Researcher: This site on a Paenibacillus RelE family toxin, from a type II toxin-antitoxin system, mixes greasy and charged side chains across a helical surface and a neighbouring strand. A binder has to cover the former without stranding the latter. Ours is a nanobody, and both chains are numbered sequentially.

Target: MFTIEFVSKRVEKEMNGFRKEEIITIQNVLEILTNNPRPLHLDYGSVNRCSEVKRIKAKRIRMFYTIDDKKGIIYIGKIDNRDSHCYGKNIRTWFTAS

Starting nanobody: QVQLQESGGGLVQPGGSLRLSCAASGRDFSRYGMGWFRQAPGKGREFVASIAGSWRYTDYTDSVKGRFTISRDNAKNTMYLQMNNLKPEDTATYYCARRRNPFSSSRVSSYKHWGQGTQVTVSS

The two are predicted to dock like this:
């Protein structure tokens, strides 16, 4: 069973920007990850050119995370409801705090 | 092991108010979703309200919306239930409960830790 950690307070605050129904969707997906960090039945994959970063899309919401299998921790780096066309080269900076 | 202790229950007239508190032991209180449940005689435990660990998400059963407010003070490791305009139907033992993750839930089975309960009686 995996523990969910948000990489910073920025990600926690992103949750406040969603509508109630969107927060429910996000919570349901993140609960699935605690038992199955690689959920093949969801819209799941690795990020291009950054394969350690995983992506799940549920409706219009995208969630980006990394998996520490040894510690049993999932690090949530970004939650967004926009098109992903503007994420290019910056994905790794979501997981490197400061 | 985490321990949860409810307080603030009592006897109150219809239309009255009570504020329940749930004090939690342990560290990292903000990492855990919390909830209030109640059990009337002859019934199972039913959902009242839930709150996420650190973001602004709360949920309520329909019969208490607009009358009850769940809140938390993560610095004091305490969750609250402000109950206004109390009705005889609100009479029950009220339980606080804590999850092992930061997400709220309305399901009894989602909660690992439970308090011993506090009695709320609404009667003239």
């Amino acid at each position: 069973m995996f523990t969910i950690e948000f990489v910073s307070k920025r990600v926690e605050k992103e949750m406040n920007g969603f509508r109630k129904e969107e927060i429910i969707t996000i919570q349901n997906v993140l609960e699935i990850l605690t038992n199955n960090p690689r959920p093949l039945h969801l819209d799941y994959g690795s990020v291009n050119r950054c394969s350690e970063v995983k992506r799940i899309k549920a409706k219009r919401i995208r969630m980006f995370y990394t998996i520490d299998d040894k510690k049993g921790i999932i690090y949530i780096g970004k939650i967004d409801n926009r098109d992903s066309h503007c994420y290019g080269k910056n994905i790794r900076t979501w997981f490197t705090a400061s | 092991q985490v321990q949860l202790q409810e307080s603030g229950g009592g006897l109150v007239q219809p239309g009255g108010s009570l504020r329940l508190s749930c004090a939690a032991s342990g560290r990292d209180f903000s990492r855990y979703g919390m909830g209030w449940f109640r059990q009337a005689p002859g019934k199972g435990r039913e959902f009242v309200a839930s709150i996420a660990g650190s973001w602004r998400y709360t949920d309520y059963t329909d019969s208490v919306k607009g009358r009850f407010t769940i809140s938390r003070d993560n610095a004091k490791n305490t969750m609250y239930l402000q109950m206004n305009n109390l009705k005889p139907e609100d009479t029950a033992t009220y339980y606080c409960a804590r999850r092992r993750n930061p997400f709220s839930s309305s399901r009894v089975s989602s909660y690992k830790h439970w308090g011993q309960g506090t009695q709320v009686t609404v009667s003239s």

Modeller: Every structure and shift in binding here is computed, and none is confirmed by measurement. Initially, the binder's W55, Y57 and F103 supply the nonpolar contact, while its R31, D59 and R99 form salt bridges with the target's E5, K20 and E31, respectively.

Researcher: Does binding survive R100L in the binder's CDR3 intact?

Modeller: Yes, it is predicted to stay about the same. Neither arginine nor leucine makes lasting contact with the target, which probably explains why losing the charge matters little. The starting design remains the current lead.

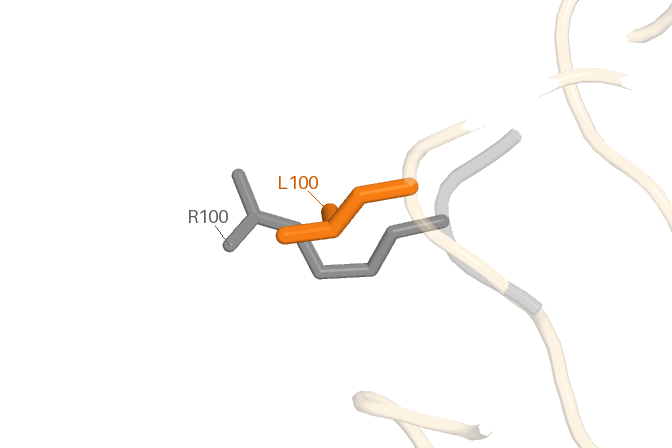
R100L, with no target residue near enough to draw; close-ups show old side chains gray, new ones orange and target residues blue. In every panel, a dashed line is a polar contact in that particular model; the discussion ignores those that don't recur across predictions.

Researcher: Does Y57A+D59E in CDR2 reduce binding?

Modeller: Yes, predicted binding falls. Y57 lies against the target's K20, I23 and I24, while D59 pairs with K20. Alanine removes the ring and glutamate lengthens the acid. The variant cannot be placed reliably, and either change could be responsible.

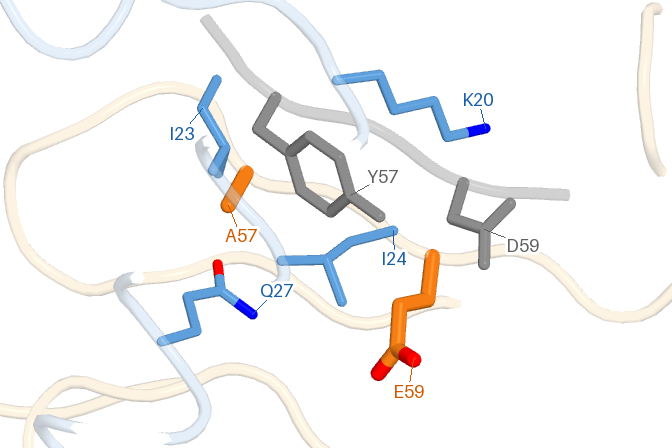
Y57A+D59E beside the target's K20, I23, I24 and Q27.

Researcher: Say what R99K+S104L in CDR3 does to the interaction.

Modeller: It loosens the modelled interaction. In the current lead, R99 pairs with the target's E31 and S104 grazes its Q27. Lysine keeps the charge with different geometry, and leucine adds bulk, but with the variant's placement uncertain, neither can be singled out.

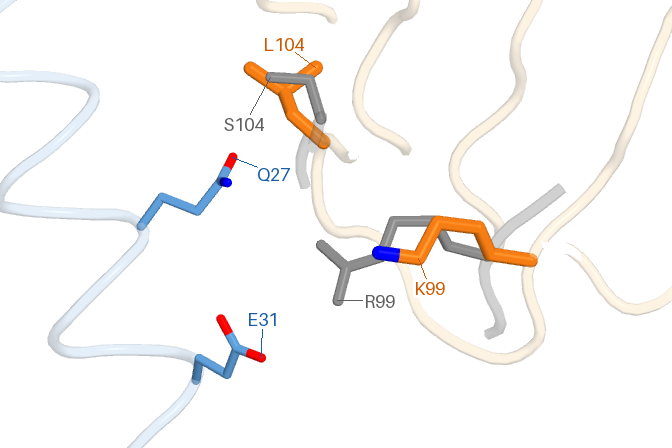
R99K+S104L with the target's Q27 and E31.

Researcher: Would R56P+Y57I in CDR2 leave the nanobody binding any differently from the current lead?

Modeller: Yes, more weakly, by prediction. The binder's R56 backbone hydrogen-bonds to the target's N16. Proline restricts the backbone and lacks an amide hydrogen, while isoleucine replaces the neighbouring flat ring with a branched chain. Either might disturb the loop, though no dependable complex emerges to show how.

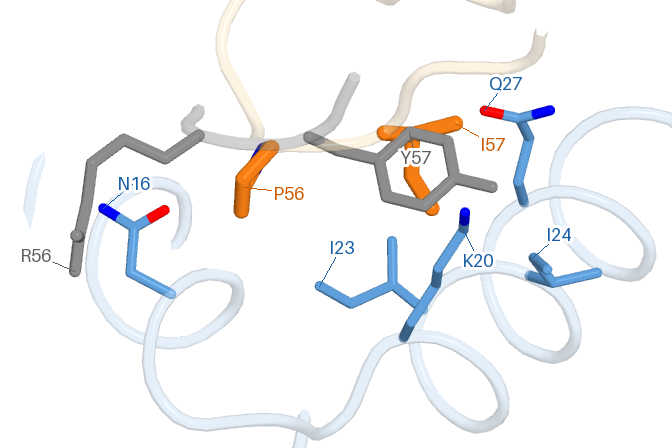
R56P+Y57I near the target's N16, K20, I23, I24 and Q27.

Researcher: Tell me whether the W55F variant, in CDR2, gains or loses affinity.

Modeller: It gains a great deal of predicted affinity and becomes the current lead. Tryptophan touches the target's F6, M15 and Q27, and hydrogen-bonds to Q27. Phenylalanine gives up that bond, keeps those neighbours and also reaches I23.

The binder's S54 trades its hydrogen bond to the target's E12 for close contact with F6 and E12, and the binder's T58 gains a backbone hydrogen bond to K20. The smaller ring seems to seat the loop better on this largely greasy patch.

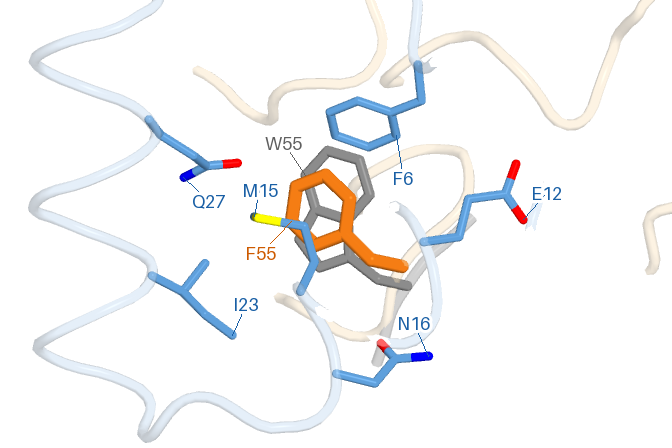
W55F among the target's F6, E12, M15, N16, I23 and Q27.

Researcher: Does R100L+S106P in CDR3 strengthen binding?

Modeller: No, computed binding gets much weaker, with no trustworthy placement. In the current lead, R100 only brushes the target's T3 and S106 has no stable partner, so contacts explain little. Proline may constrain the loop awkwardly in this sequence.

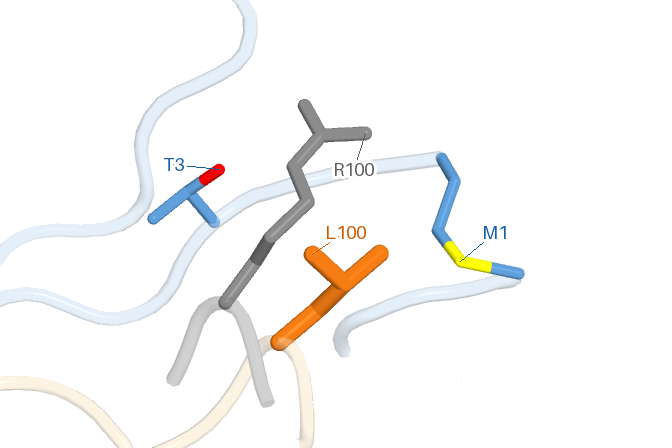
R100L near the target's M1 and T3.

Researcher: Does binding survive R100L+F103I+S106P, all in CDR3, intact?

Modeller: Yes, and it is predicted to improve, so all three changes enter the current lead. The binder's F103 touches the target's I4, F6, Q27 and L30. Isoleucine keeps Q27 and L30, and the binder's N101 now meets I4. L100 still just brushes T3, and P106 stays clear.

Only F103I separates this variant from the previous one, so it makes the difference in this background. A compact, branched side chain may fit the altered loop against the helix better than a ring does.

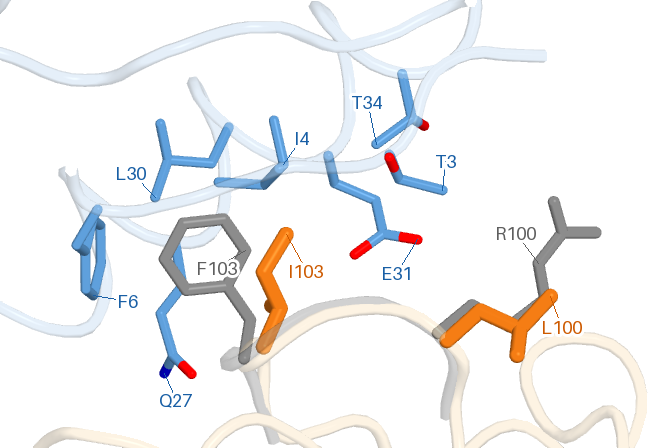
F103I and R100L with the target's T3, I4, F6, Q27, L30, E31 and T34.

Researcher: Does R56N+S109L, spanning CDR2 and CDR3, reduce binding?

Modeller: Yes, sharply, in the prediction. The binder's R56 rests against the target's N16 besides bonding to it through the backbone, whereas S109 has no steady partner. Asparagine shortens one side chain and leucine enlarges the other, but the complex is too uncertain to assign blame.

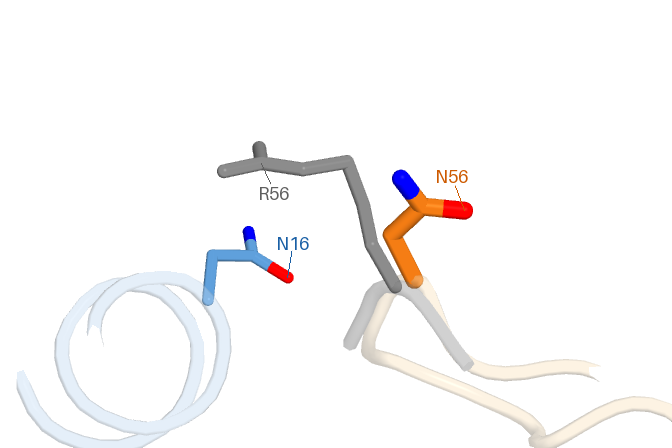
R56N beside the target's N16.

Researcher: Say what R56N+N101T+S109L does to the interaction.

Modeller: It loosens the predicted interaction. N56 keeps the backbone bond to the target's N16, T101 replaces contact with the target's I4 by a hydrogen bond to its backbone, and L109 stays clear.

Elsewhere, the binder's S54 and S105 gain hydrogen bonds to N16 and E31, and its I103 reaches E31. However, its R31 loses the salt bridge to E5, S54 leaves F6, and Y57 leaves K20. Threonine appears to soften the previous variant's setback, but the new contacts evidently don't offset the losses.

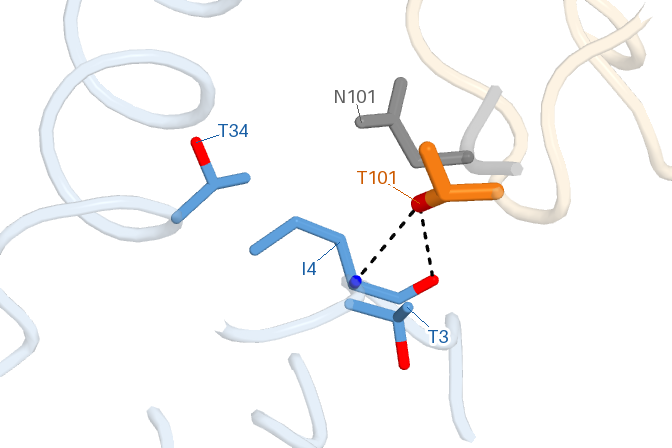
N101T with the target's T3, I4 and T34.

Researcher: Would S54D+R56I+Y57A in CDR2 leave the nanobody binding any differently?

Modeller: Yes, it is expected to bind far more weakly. Aspartate puts a negative charge where serine sits against the target's F6 and acidic E12, isoleucine replaces the arginine at N16, and alanine removes the ring covering K20, I23, I24 and Q27. Repulsion and lost packing are both plausible, but no reliable arrangement is found.

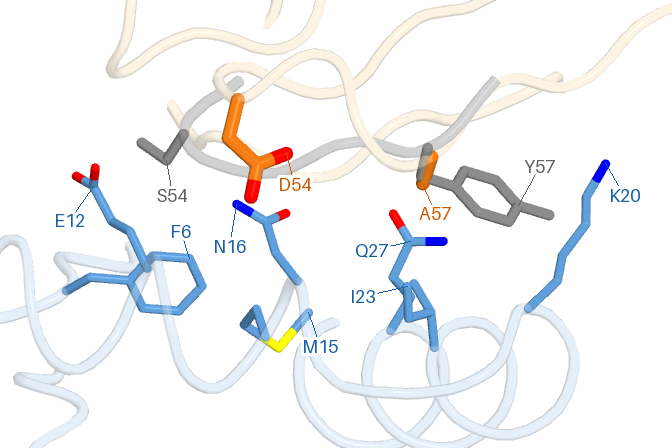
S54D and Y57A, overlaid on the earlier design's pose, with the target's F6, E12, M15, N16, K20, I23 and Q27.

Researcher: Tell me whether the N101T+S104G variant, in CDR3, gains or loses affinity.

Modeller: It loses much of its predicted affinity. In the current lead, N101 contacts the target's I4, and the S104 backbone hydrogen-bonds to its Q27. Threonine adds branching and glycine adds flexibility, but the variant's position is unresolved and their effects can't be separated here.

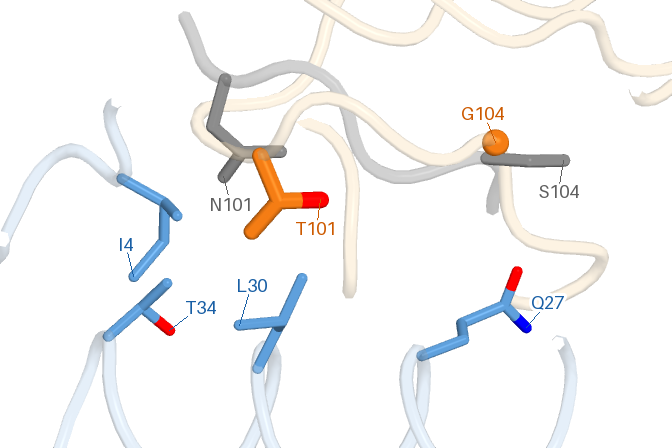
N101T+S104G near the target's I4, Q27, L30 and T34.

Researcher: Does S109L alone strengthen binding?

Modeller: No, modelled binding gets far weaker. Serine has no lasting contact, whereas leucine reaches the target's Q27. The nanobody shifts, and its S54 loses the target's F6. Leucine also weakens predicted binding in a variant where it stays clear of the target, so it may be disturbing CDR3's shape.

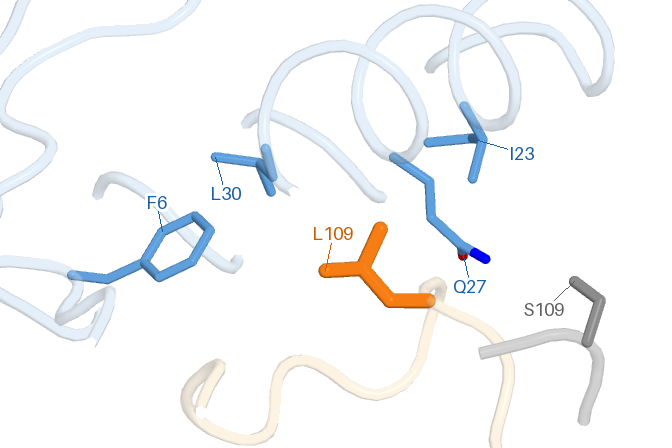
S109L, with the old binder overlaid on the new pose, and the target's F6, I23, Q27 and L30.

Researcher: Does binding survive S104G alone intact?

Modeller: No, the prediction is much weaker. Glycine keeps the backbone bond to the target's Q27, but the binder's F55 loses Q27, and its S54 exchanges packing against F6 and E12 for a hydrogen bond to E12. I infer that a more flexible CDR3 unsettles CDR2 as well.

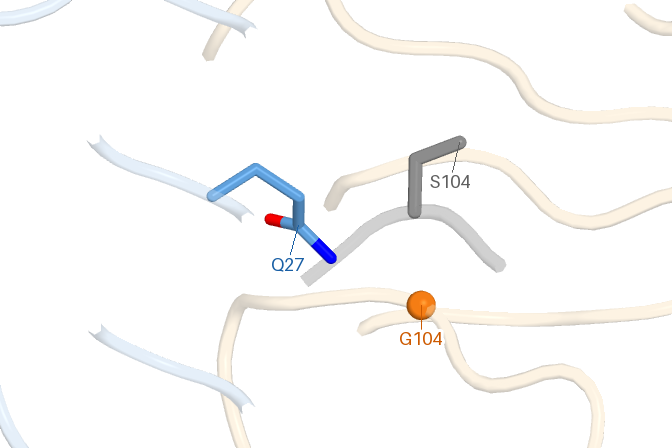
S104G beside the target's Q27.

Researcher: Does R56N+S104G reduce binding?

Modeller: Yes, heavily, as computed. N56 retains only the backbone bond to the target's N16, and G104 now merely skims Q27. The binder's S54 and F55 shift contacts as they do with glycine alone. Its D59 gains a salt bridge to K20 and its L100 settles against T3, without rescuing the variant. Glycine could account for the whole decline.

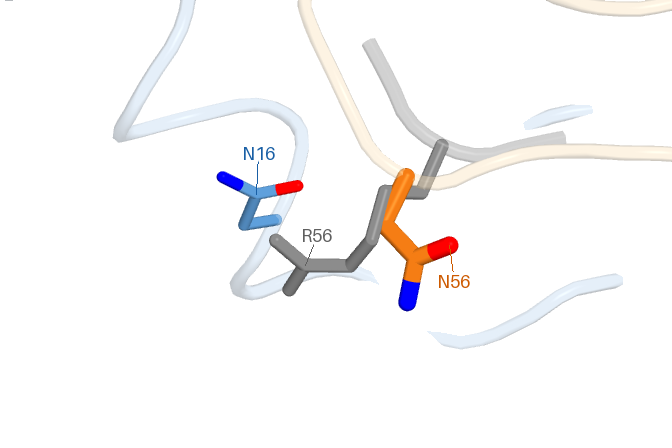
R56N next to the target's N16.

Researcher: Say what Y57L in CDR2 does to the interaction.

Modeller: It greatly loosens the predicted interaction. Leucine touches the same target residues as tyrosine: K20, I23, I24 and Q27. The binder's S104 gains a hydrogen bond to Q27, but its F55 loses Q27 and its R56 no longer rests against N16. Tyrosine's broad, flat ring probably supports the loop in a way that greasiness alone cannot.

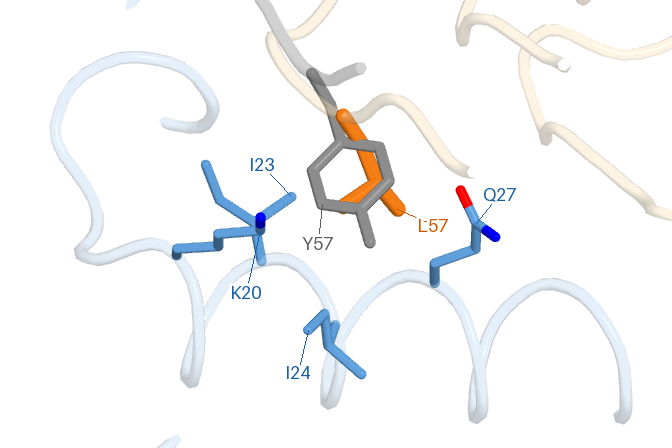
Y57L against the target's K20, I23, I24 and Q27.

Researcher: Would R56N+R99S, in CDR2 and CDR3, leave the nanobody binding any differently?

Modeller: Yes, more strongly, by prediction, and it becomes the current lead. N56 only grazes the target's N16, and S99 gives up the salt bridge to E31. The nanobody shifts, bringing its CDR1 residue Y32 against the target's T3 and E5, with a hydrogen bond to E5.

Meanwhile, the binder's S54, F55 and Y57 lose F6, Q27 and I24, respectively. Shedding two long arginines may permit a better fit along the strand, but neither change is tested alone.

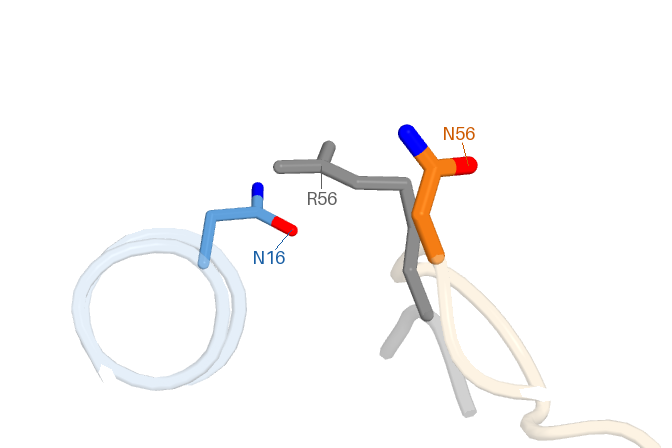
R56N and the target's N16.

Researcher: Which design is best overall?

Modeller: That last one, carrying W55F+R56N+R99S+R100L+F103I+S106P. Its predicted binding is far better than the starting design's, and its interface is modelled with confidence.

Final nanobody: QVQLQESGGGLVQPGGSLRLSCAASGRDFSRYGMGWFRQAPGKGREFVASIAGSFNYTDYTDSVKGRFTISRDNAKNTMYLQMNNLKPEDTATYYCARSLNPISSPRVSSYKHWGQGTQVTVSS

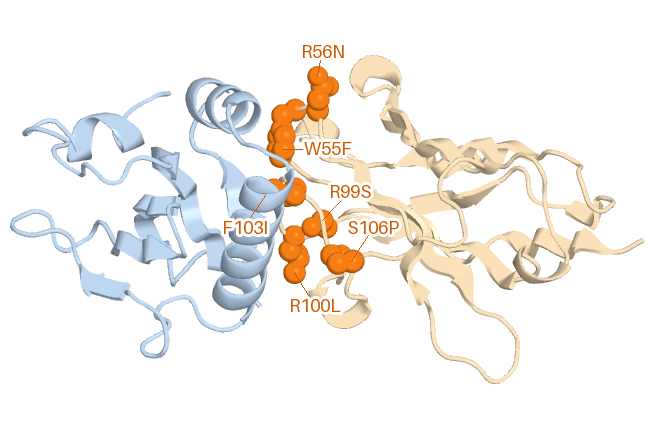
The final complex, with the target pale blue, the binder pale orange and side chains differing from the start as orange spheres.

Researcher: What does this target want from a binder?

Modeller: The predictions favor closely fitted nonpolar side chains in the middle: phenylalanine at binder position 55 against the target's F6 and M15, tyrosine at 57 over K20 and I23, and isoleucine at 103 among M15, I23, I26, Q27 and L30. Along the target's strand, the binder's L100 makes a backbone-to-backbone hydrogen bond with I4, while its N101 and P102 add packing.

Around that core, they favor polar partners: the binder's R31 and Y32 for the target's E5, its S105 and R107 for E31, and its S104 backbone for Q27. Serine suits position 54, beside E12.

They disfavor tryptophan at 55, leucine at 57 or 109, and glycine at 104. An acid at 54 and proline at 56 are suspect, though seen only in combinations, and proline at 106 is favored only alongside isoleucine at 103. Overall, the predictions reward how the loops sit together more than any added hydrogen bond or salt bridge.